# Tuning an antibody Fv against a RidA family protein

The target is a RidA family protein from Pseudomonadota.

Target sequence: MDIIRATGSAVGRCPSVTANGLIWTVATAGGEGTTVAQQTRVTLERLDSLLAAAGTNKYRIVEAVIYLTDMSTKDEMDAVWCEWIPSDGWPCRACVGVDLAPGDLVEIKATALVG

Starting Fv, with VH and VL each numbered sequentially: VH: EVQLVESGGGLVQPGGSLRLSCAASGFNMLNFRMNWVRQAPGKGLEWVGEIQSARKSDTTHYAESVKGRFTISRDDSKNSLYLQMNSLKTEDTAVYYCARQPSEDYWYPFDPNAFDPWGQGTTVTVSS VL: DIVMTQTPLSLSVTPGQPASISCKSSQSLLSINGITMLNWVLQKPGQSPQRLIYEASNRFSGVPDRFSGSGSGTDFTLKISRVEAEDVGVYYCMQTYDLVTFGQGTKLEIK

Modelled complex:
Amino acid sequence: MDIIRATGSAVGRCPSVTANGLIWTVATAGGEGTTVAQQTRVTLERLDSLLAAAGTNKYRIVEAVIYLTDMSTKDEMDAVWCEWIPSDGWPCRACVGVDLAPGDLVEIKATALVG
Amino acid sequence: EVQLVESGGGLVQPGGSLRLSCAASGFNMLNFRMNWVRQAPGKGLEWVGEIQSARKSDTTHYAESVKGRFTISRDDSKNSLYLQMNSLKTEDTAVYYCARQPSEDYWYPFDPNAFDPWGQGTTVTVSS
Amino acid sequence: DIVMTQTPLSLSVTPGQPASISCKSSQSLLSINGITMLNWVLQKPGQSPQRLIYEASNRFSGVPDRFSGSGSGTDFTLKISRVEAEDVGVYYCMQTYDLVTFGQGTKLEIK
């Protein structure tokens, strides 16, 4: 069983891991964007890039977890998410209010099928 | 939409002080490293210093030529970067650019670890 | 401090001909994560610097494919397969491995 790790700049972690027909991804906007909507767009674009690099796409996402710093902005995030997620590819999803690193309003983990 | 605009340049006498500003739009400056780069007339690019992201406690580093005389700071509420220049010398005459750099904490394989964007520059002349 | 040395410092090229610029670092620019921290920057006459190449060989969006970067470790090369008039300017290599250092610059002119 091979484990494939995408290269990232952070020590001790990477943006995606592929193993056993699955990919686990995580992203933030990295400081791009000043609103939840803007940061969600960048975060989802980064997830698209990670999935594409592994030969898969958002139609194959099975699970997602969305972390928000301010749950009163959930509808703003959801407007962007619902525009992005395919109508025939809805994953099981949780959205949780938490503290994130300074400047991050949203962070998203997604798990998808590969192959 | 991501933009950096420098201001505050001008004519100053040797030994004087000047403060440069760099206003950011389209991104949250506290999540990035920010750099000052200068270019003396007819010369190449010279790195002046950096301020790290807030996650790195806004740690600063400076080129030896300016250490002790220049101070970099950031005001997150105004999304603005500053360069305080003290004890100015004629060799500090240059166009000063600010530039954004991704944080060391996190980088995607497709996100460049480079200066992007650069500002348009502001001119500092140190002359008697 | 990491010293970046560019050669040549000046190039005069006939339009349509290739150009090559060398950059050498005083130590390896390969990060622990396997990322080569070498960039190329272009400053056209009267303009601020602009991004060209990152991680030694990757073009930024909008950069023509006649530009190519190569190299690893301490030795890097920027090539222009067919020089055009708009390519005039000063080319800098730039390391981001430990703080930031620029090469001296290579001025490209059309003959």

All structures here are computer models, and every effect on binding is predicted from them rather than measured.

## VH loops at target Gly31, Glu32 and Arg46

Problem: What does tyrosine in place of VH Arg100, in CDR-H3, do to the starting design?

Solution: The modelled interaction gets weaker. Arginine forms a salt bridge with Glu32 in a target loop, which neutral tyrosine cannot do, and the mutant has no reliable docked position. The starting design remains the reference, the best so far.

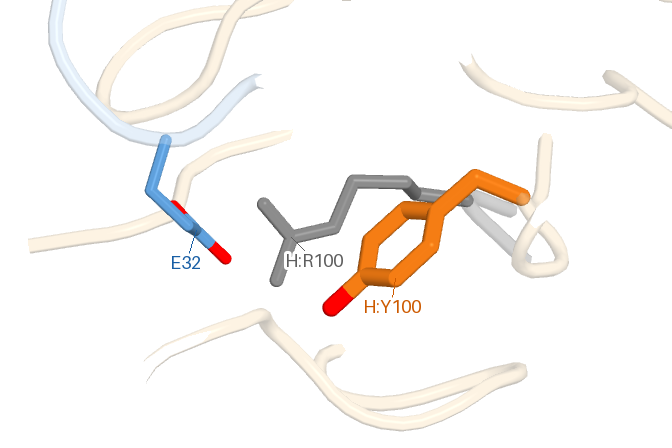
Tyrosine in place of VH Arg100, overlaid on the earlier pose near target Glu32, with the old side chain gray, the new one orange and the target blue. Dashes in these pictures mark polar contacts in a single prediction; the discussion ignores those that don't recur across predictions.

Problem: How does methionine fare in place of VH Asn28, in CDR-H1?

Solution: It strengthens the modelled interaction, and this mutant becomes the reference. The backbone hydrogen bond to target Gly31 survives, and methionine adds packing against Gly31 and Thr34. Its long, flexible, nonpolar side chain probably covers this loop better, although CDR-H3 contacts also shift.

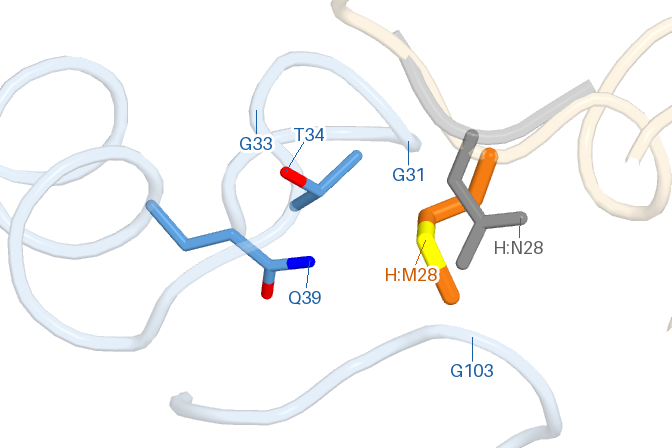
Methionine in place of VH Asn28, with target Gly31, Gly33 and Thr34.

Problem: With VH Met28 carried forward, what follows from glycine in place of VH Arg100?

Solution: The modelled interaction becomes far weaker. Glycine has no side chain to pair with target Glu32 and may also loosen CDR-H3. No trustworthy pose emerges to tell those effects apart.

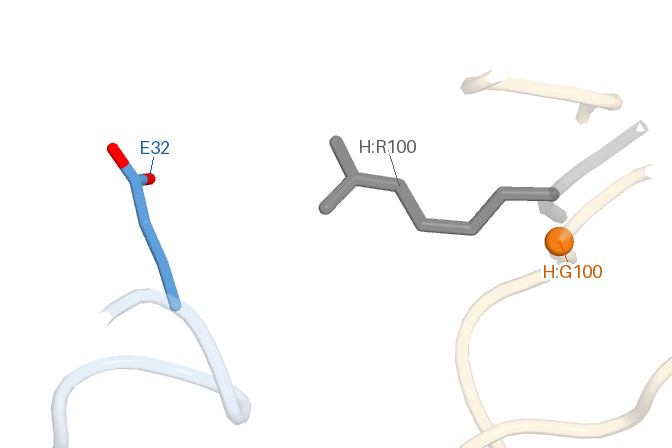
Glycine in place of VH Arg100, with target Glu32.

Problem: What about tyrosine in place of VH Asp111, further along CDR-H3?

Solution: The result is a weaker modelled interaction. Aspartate makes a salt bridge with Arg46 on a target helix, whereas tyrosine rests against Arg46 and Glu32. Neighbouring contacts rearrange too, but the likely lesson is that ring packing does not repay the lost charge pair.

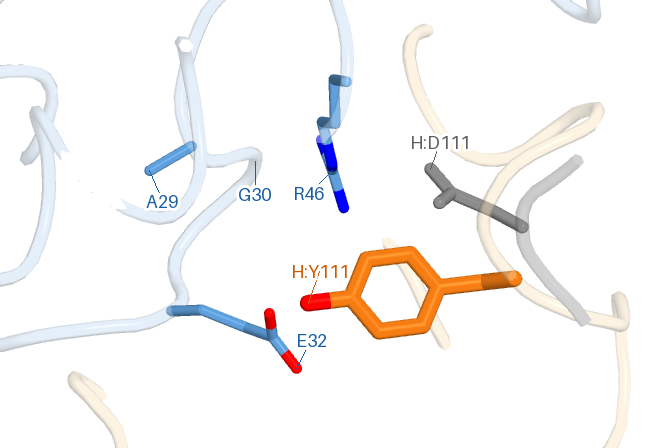
Tyrosine in place of VH Asp111, with target Glu32 and Arg46.

Problem: What happens with lysine in place of VH Arg100?

Solution: The modelled interaction weakens sharply. Lysine keeps the positive charge, yet the mutant cannot be placed on the target with confidence. The salt bridge to target Glu32 may depend on arginine's longer reach and its flat guanidinium group, which can donate several hydrogen bonds.

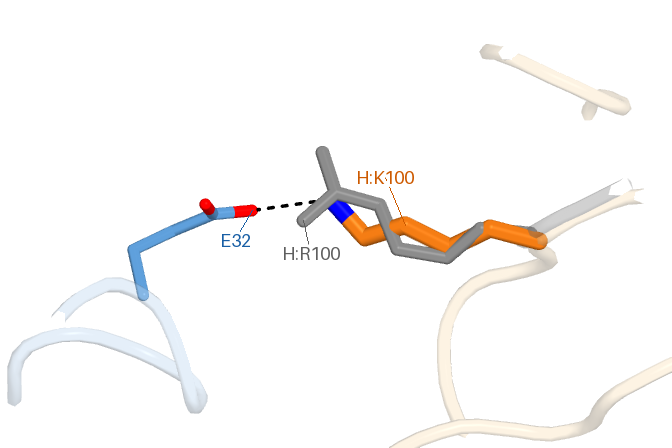
Lysine in place of VH Arg100, with target Glu32.

Problem: How does threonine in place of VH Met28 compare with the reference?

Solution: It gives a weaker modelled interaction. Threonine hydrogen-bonds to the backbone of target Gly33, but the bond to Gly31 and the packing on Gly31 and Thr34 are gone. VH Tyr108 also loses contacts. A short, branched side chain seems unable to cover the same surface.

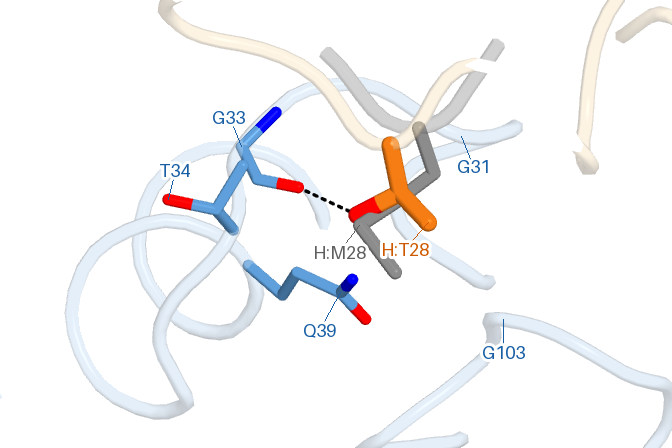
Threonine in place of VH Met28, with target Gly31, Gly33 and Thr34.

## The middle of CDR-H3 and its VH neighbours

Problem: What is the effect of tryptophan in place of VH Tyr108, in CDR-H3?

Solution: The modelled interaction stays about the same, so the reference keeps tyrosine. Both rings lie against target Arg46, but tryptophan gives up a hydrogen bond to that residue's backbone and a contact with target Leu50. Those two contacts apparently contribute little.

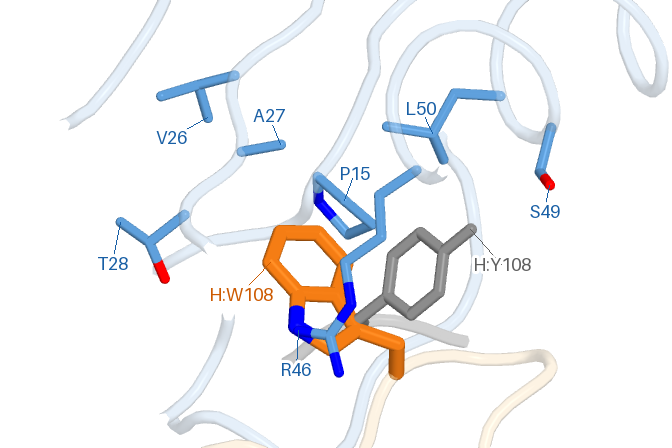
Tryptophan in place of VH Tyr108, with target Arg46, Ser49 and Leu50.

Problem: Does isoleucine in place of VH Leu30, in CDR-H1, make a difference?

Solution: The modelled interaction is essentially unchanged. Both isomers sit against target Pro102, which suggests that this nonpolar contact tolerates either branching pattern.

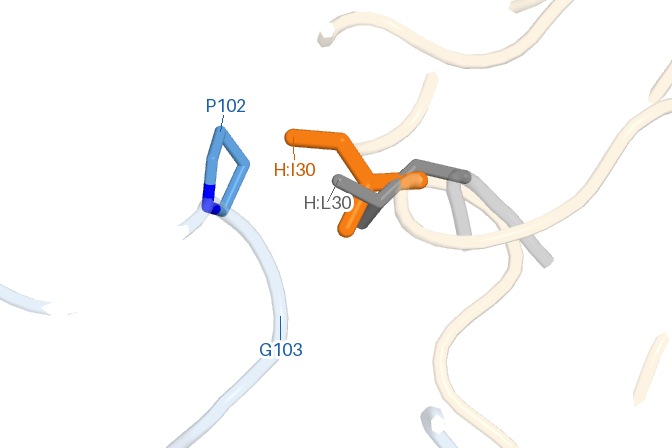
Isoleucine in place of VH Leu30, with target Pro102 and Gly103.

Problem: What comes of aspartate in place of VH Trp107, in CDR-H3?

Solution: The modelled interaction holds about level. Tryptophan only grazes target Ser9 in the reference, while aspartate forms a salt bridge with target Arg13. The cost of taking a charge out of water, or the contacts that VH Tyr108 loses, may offset the new pair.

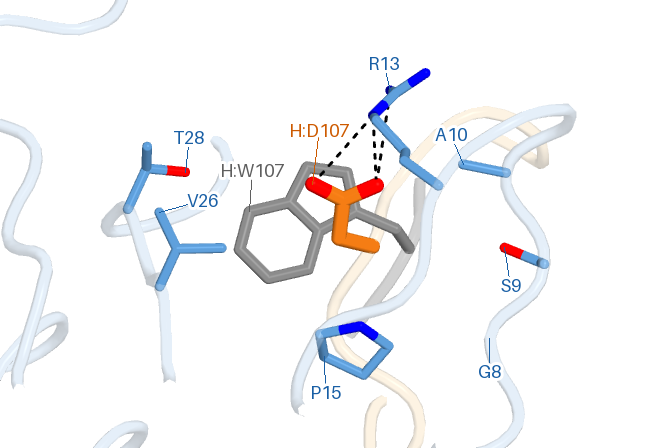
Aspartate in place of VH Trp107, with target Ser9 and Arg13.

Problem: Back in CDR-H1, how does serine do in place of VH Met28?

Solution: The modelled interaction gets weaker. Serine merely brushes target Gly31, Gly33 and Thr34, without methionine's packing or backbone hydrogen bond, and VH Tyr108 again loses contacts. Asparagine, threonine and serine all trail methionine, pointing to a preference for length and nonpolar surface.

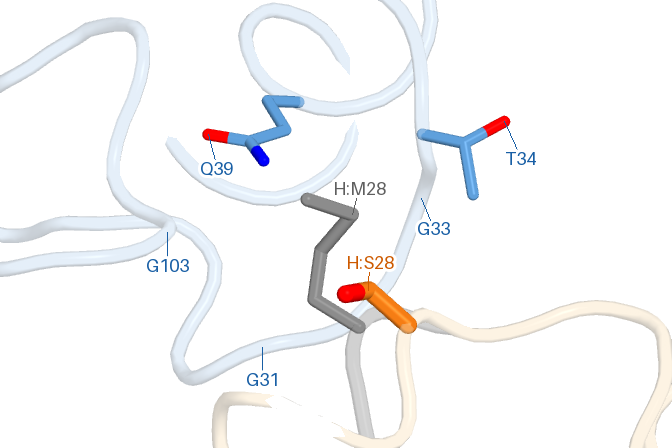
Serine in place of VH Met28, with target Gly31, Gly33 and Thr34.

Problem: What does glutamate in place of VH Asp105 do in CDR-H3?

Solution: It leaves the modelled interaction much as it was. The backbone of Asp105 hydrogen-bonds to target Arg13, whereas glutamate only skims Ser9, Ala10 and Arg13. The longer acid finds no salt bridge, and the lost bond seems dispensable.

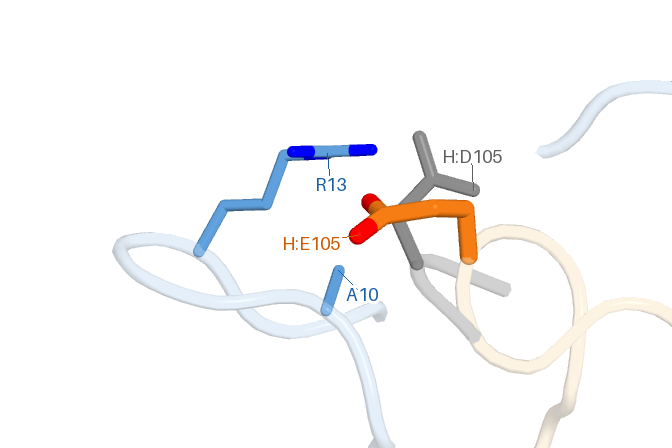
Glutamate in place of VH Asp105, with target Ala10 and Arg13.

Problem: How does tyrosine in place of VH Arg100 behave now that the reference carries VH Met28?

Solution: The modelled interaction is far weaker. Once more the charge that pairs with target Glu32 is removed, and no dependable pose is found. The extra CDR-H1 packing evidently cannot make up for arginine.

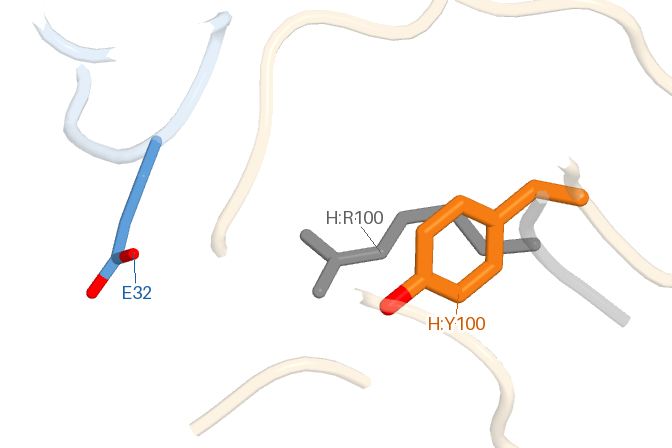
Tyrosine in place of VH Arg100, with target Glu32.

Problem: And what of threonine in place of VH Asp105?

Solution: There is no appreciable change in the modelled interaction. The backbone hydrogen bond to target Arg13 gives way to faint contact with Ser9, Ala10 and Arg13. Since neutral threonine does about as well as either acid, this position probably needs no charge.

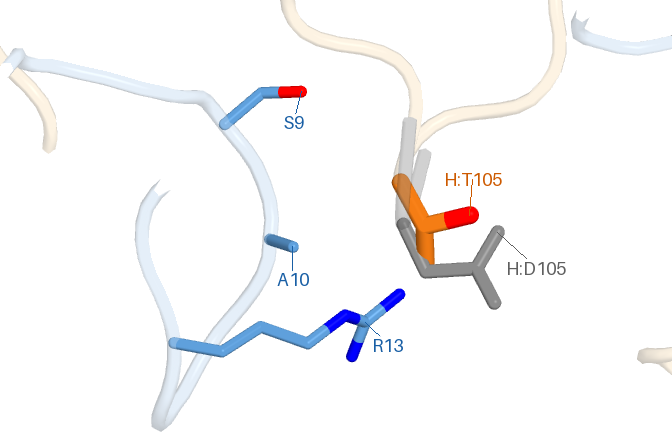
Threonine in place of VH Asp105, with target Ser9, Ala10 and Arg13.

## CDR-H1 beside target Pro102

Problem: What happens with alanine in place of VH Asn31?

Solution: The modelled interaction gets far stronger, making this mutant the new reference. Asparagine lies against target Gly31 and Gly103 and hydrogen-bonds to the backbone of Pro102, while alanine hardly reaches the target.

The new contacts appear in CDR-H2. VH Ala54 and VH Arg55 now both press against target Pro102, and Arg55 hydrogen-bonds to its backbone. That arginine also no longer sits close to the like charge of target Arg13. A plausible reading is that the smaller side chain lets the neighbouring loop settle in, so a residue with good contacts of its own can still obstruct a better fit.

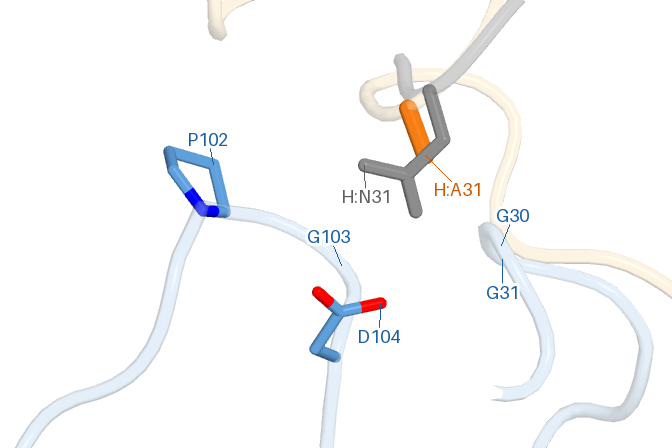
Alanine in place of VH Asn31, with target Gly31, Pro102 and Gly103.

## VL and VH around target Ser9

Problem: With VH Met28 and Ala31 carried forward, how does leucine fare in place of VL Ile35, in CDR-L1?

Solution: The modelled interaction is about as strong as before. Isoleucine leans on target Ser9, while leucine makes no consistent contact with the target. This small patch of packing therefore seems to matter little.

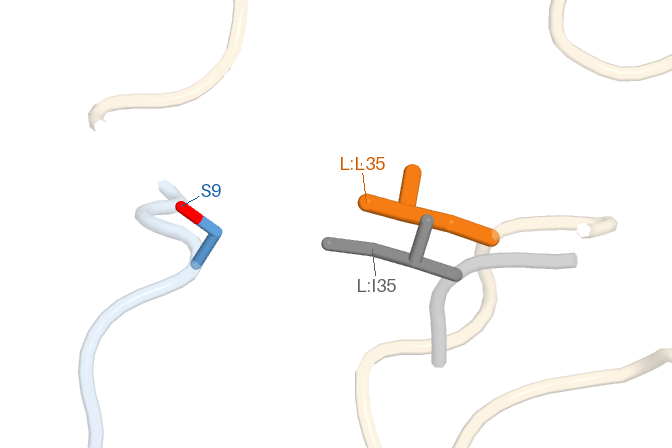
Leucine in place of VL Ile35, with target Ser9.

Problem: What does phenylalanine in place of VH Tyr106 do in CDR-H3?

Solution: The modelled interaction holds steady. The hydrogen bond to target Ser9 comes from this residue's backbone, so it survives removal of the hydroxyl. Added packing against target Gly30 brings no clear benefit.

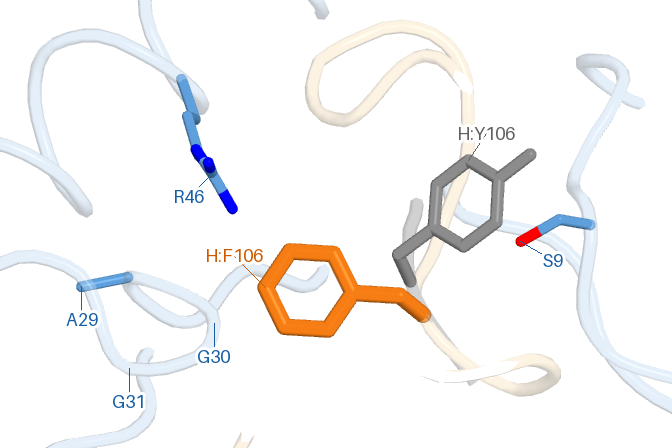
Phenylalanine in place of VH Tyr106, with target Ser9 and Gly30.

Problem: How about lysine in place of VH Tyr106?

Solution: The modelled interaction again roughly matches the reference. Lysine retains the backbone bond to target Ser9, lies against target Gly30 and hydrogen-bonds to the glycine's backbone. With aromatic and charged side chains performing alike, the main chain probably does the useful work here.

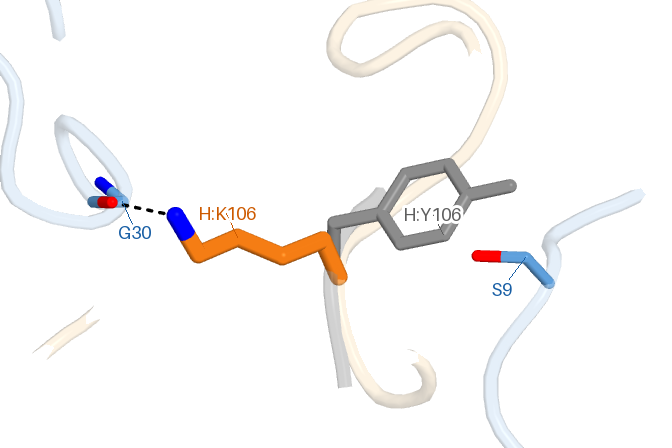
Lysine in place of VH Tyr106, with target Ser9 and Gly30.

## The whole interface

The best design carries two replacements: methionine in place of VH Asn28 and alanine in place of VH Asn31. Its modelled interaction is far stronger than that of the starting design, though confidence in the predicted interface is only moderate.

Final Fv: VH: EVQLVESGGGLVQPGGSLRLSCAASGFMMLAFRMNWVRQAPGKGLEWVGEIQSARKSDTTHYAESVKGRFTISRDDSKNSLYLQMNSLKTEDTAVYYCARQPSEDYWYPFDPNAFDPWGQGTTVTVSS VL: DIVMTQTPLSLSVTPGQPASISCKSSQSLLSINGITMLNWVLQKPGQSPQRLIYEASNRFSGVPDRFSGSGSGTDFTLKISRVEAEDVGVYYCMQTYDLVTFGQGTKLEIK

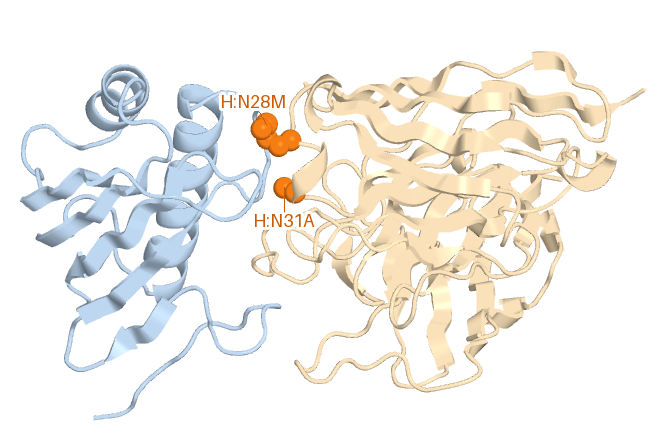
The final complex, with the target pale blue, the binder pale orange and the replaced side chains, VH Met28 and Ala31, as orange spheres.

The predictions favor a binder that keeps two charge pairs, VH Arg100 with target Glu32 and VH Asp111 with target Arg46. In CDR-H1 they favor a long, nonpolar side chain at VH position 28, lying along target Gly31 and Thr34, and a small one at VH position 31. The latter appears to help VH Ala54 and Arg55 reach target Pro102, while Arg55 also pairs with target Asp104.

In the final model, VH Phe32 covers target Gly30 to Glu32, and VH Phe110 lies on the target helix at Arg46, Ser49 and Leu50, although no mutant tests either ring. VH positions 30 and 105 to 108 and VL position 35 accept the replacements tried with little predicted effect.

The predictions argue against replacing VH Arg100, even with lysine, and against trading the acid at VH position 111 for tyrosine. They also disfavor short polar side chains at VH position 28 and asparagine at VH position 31.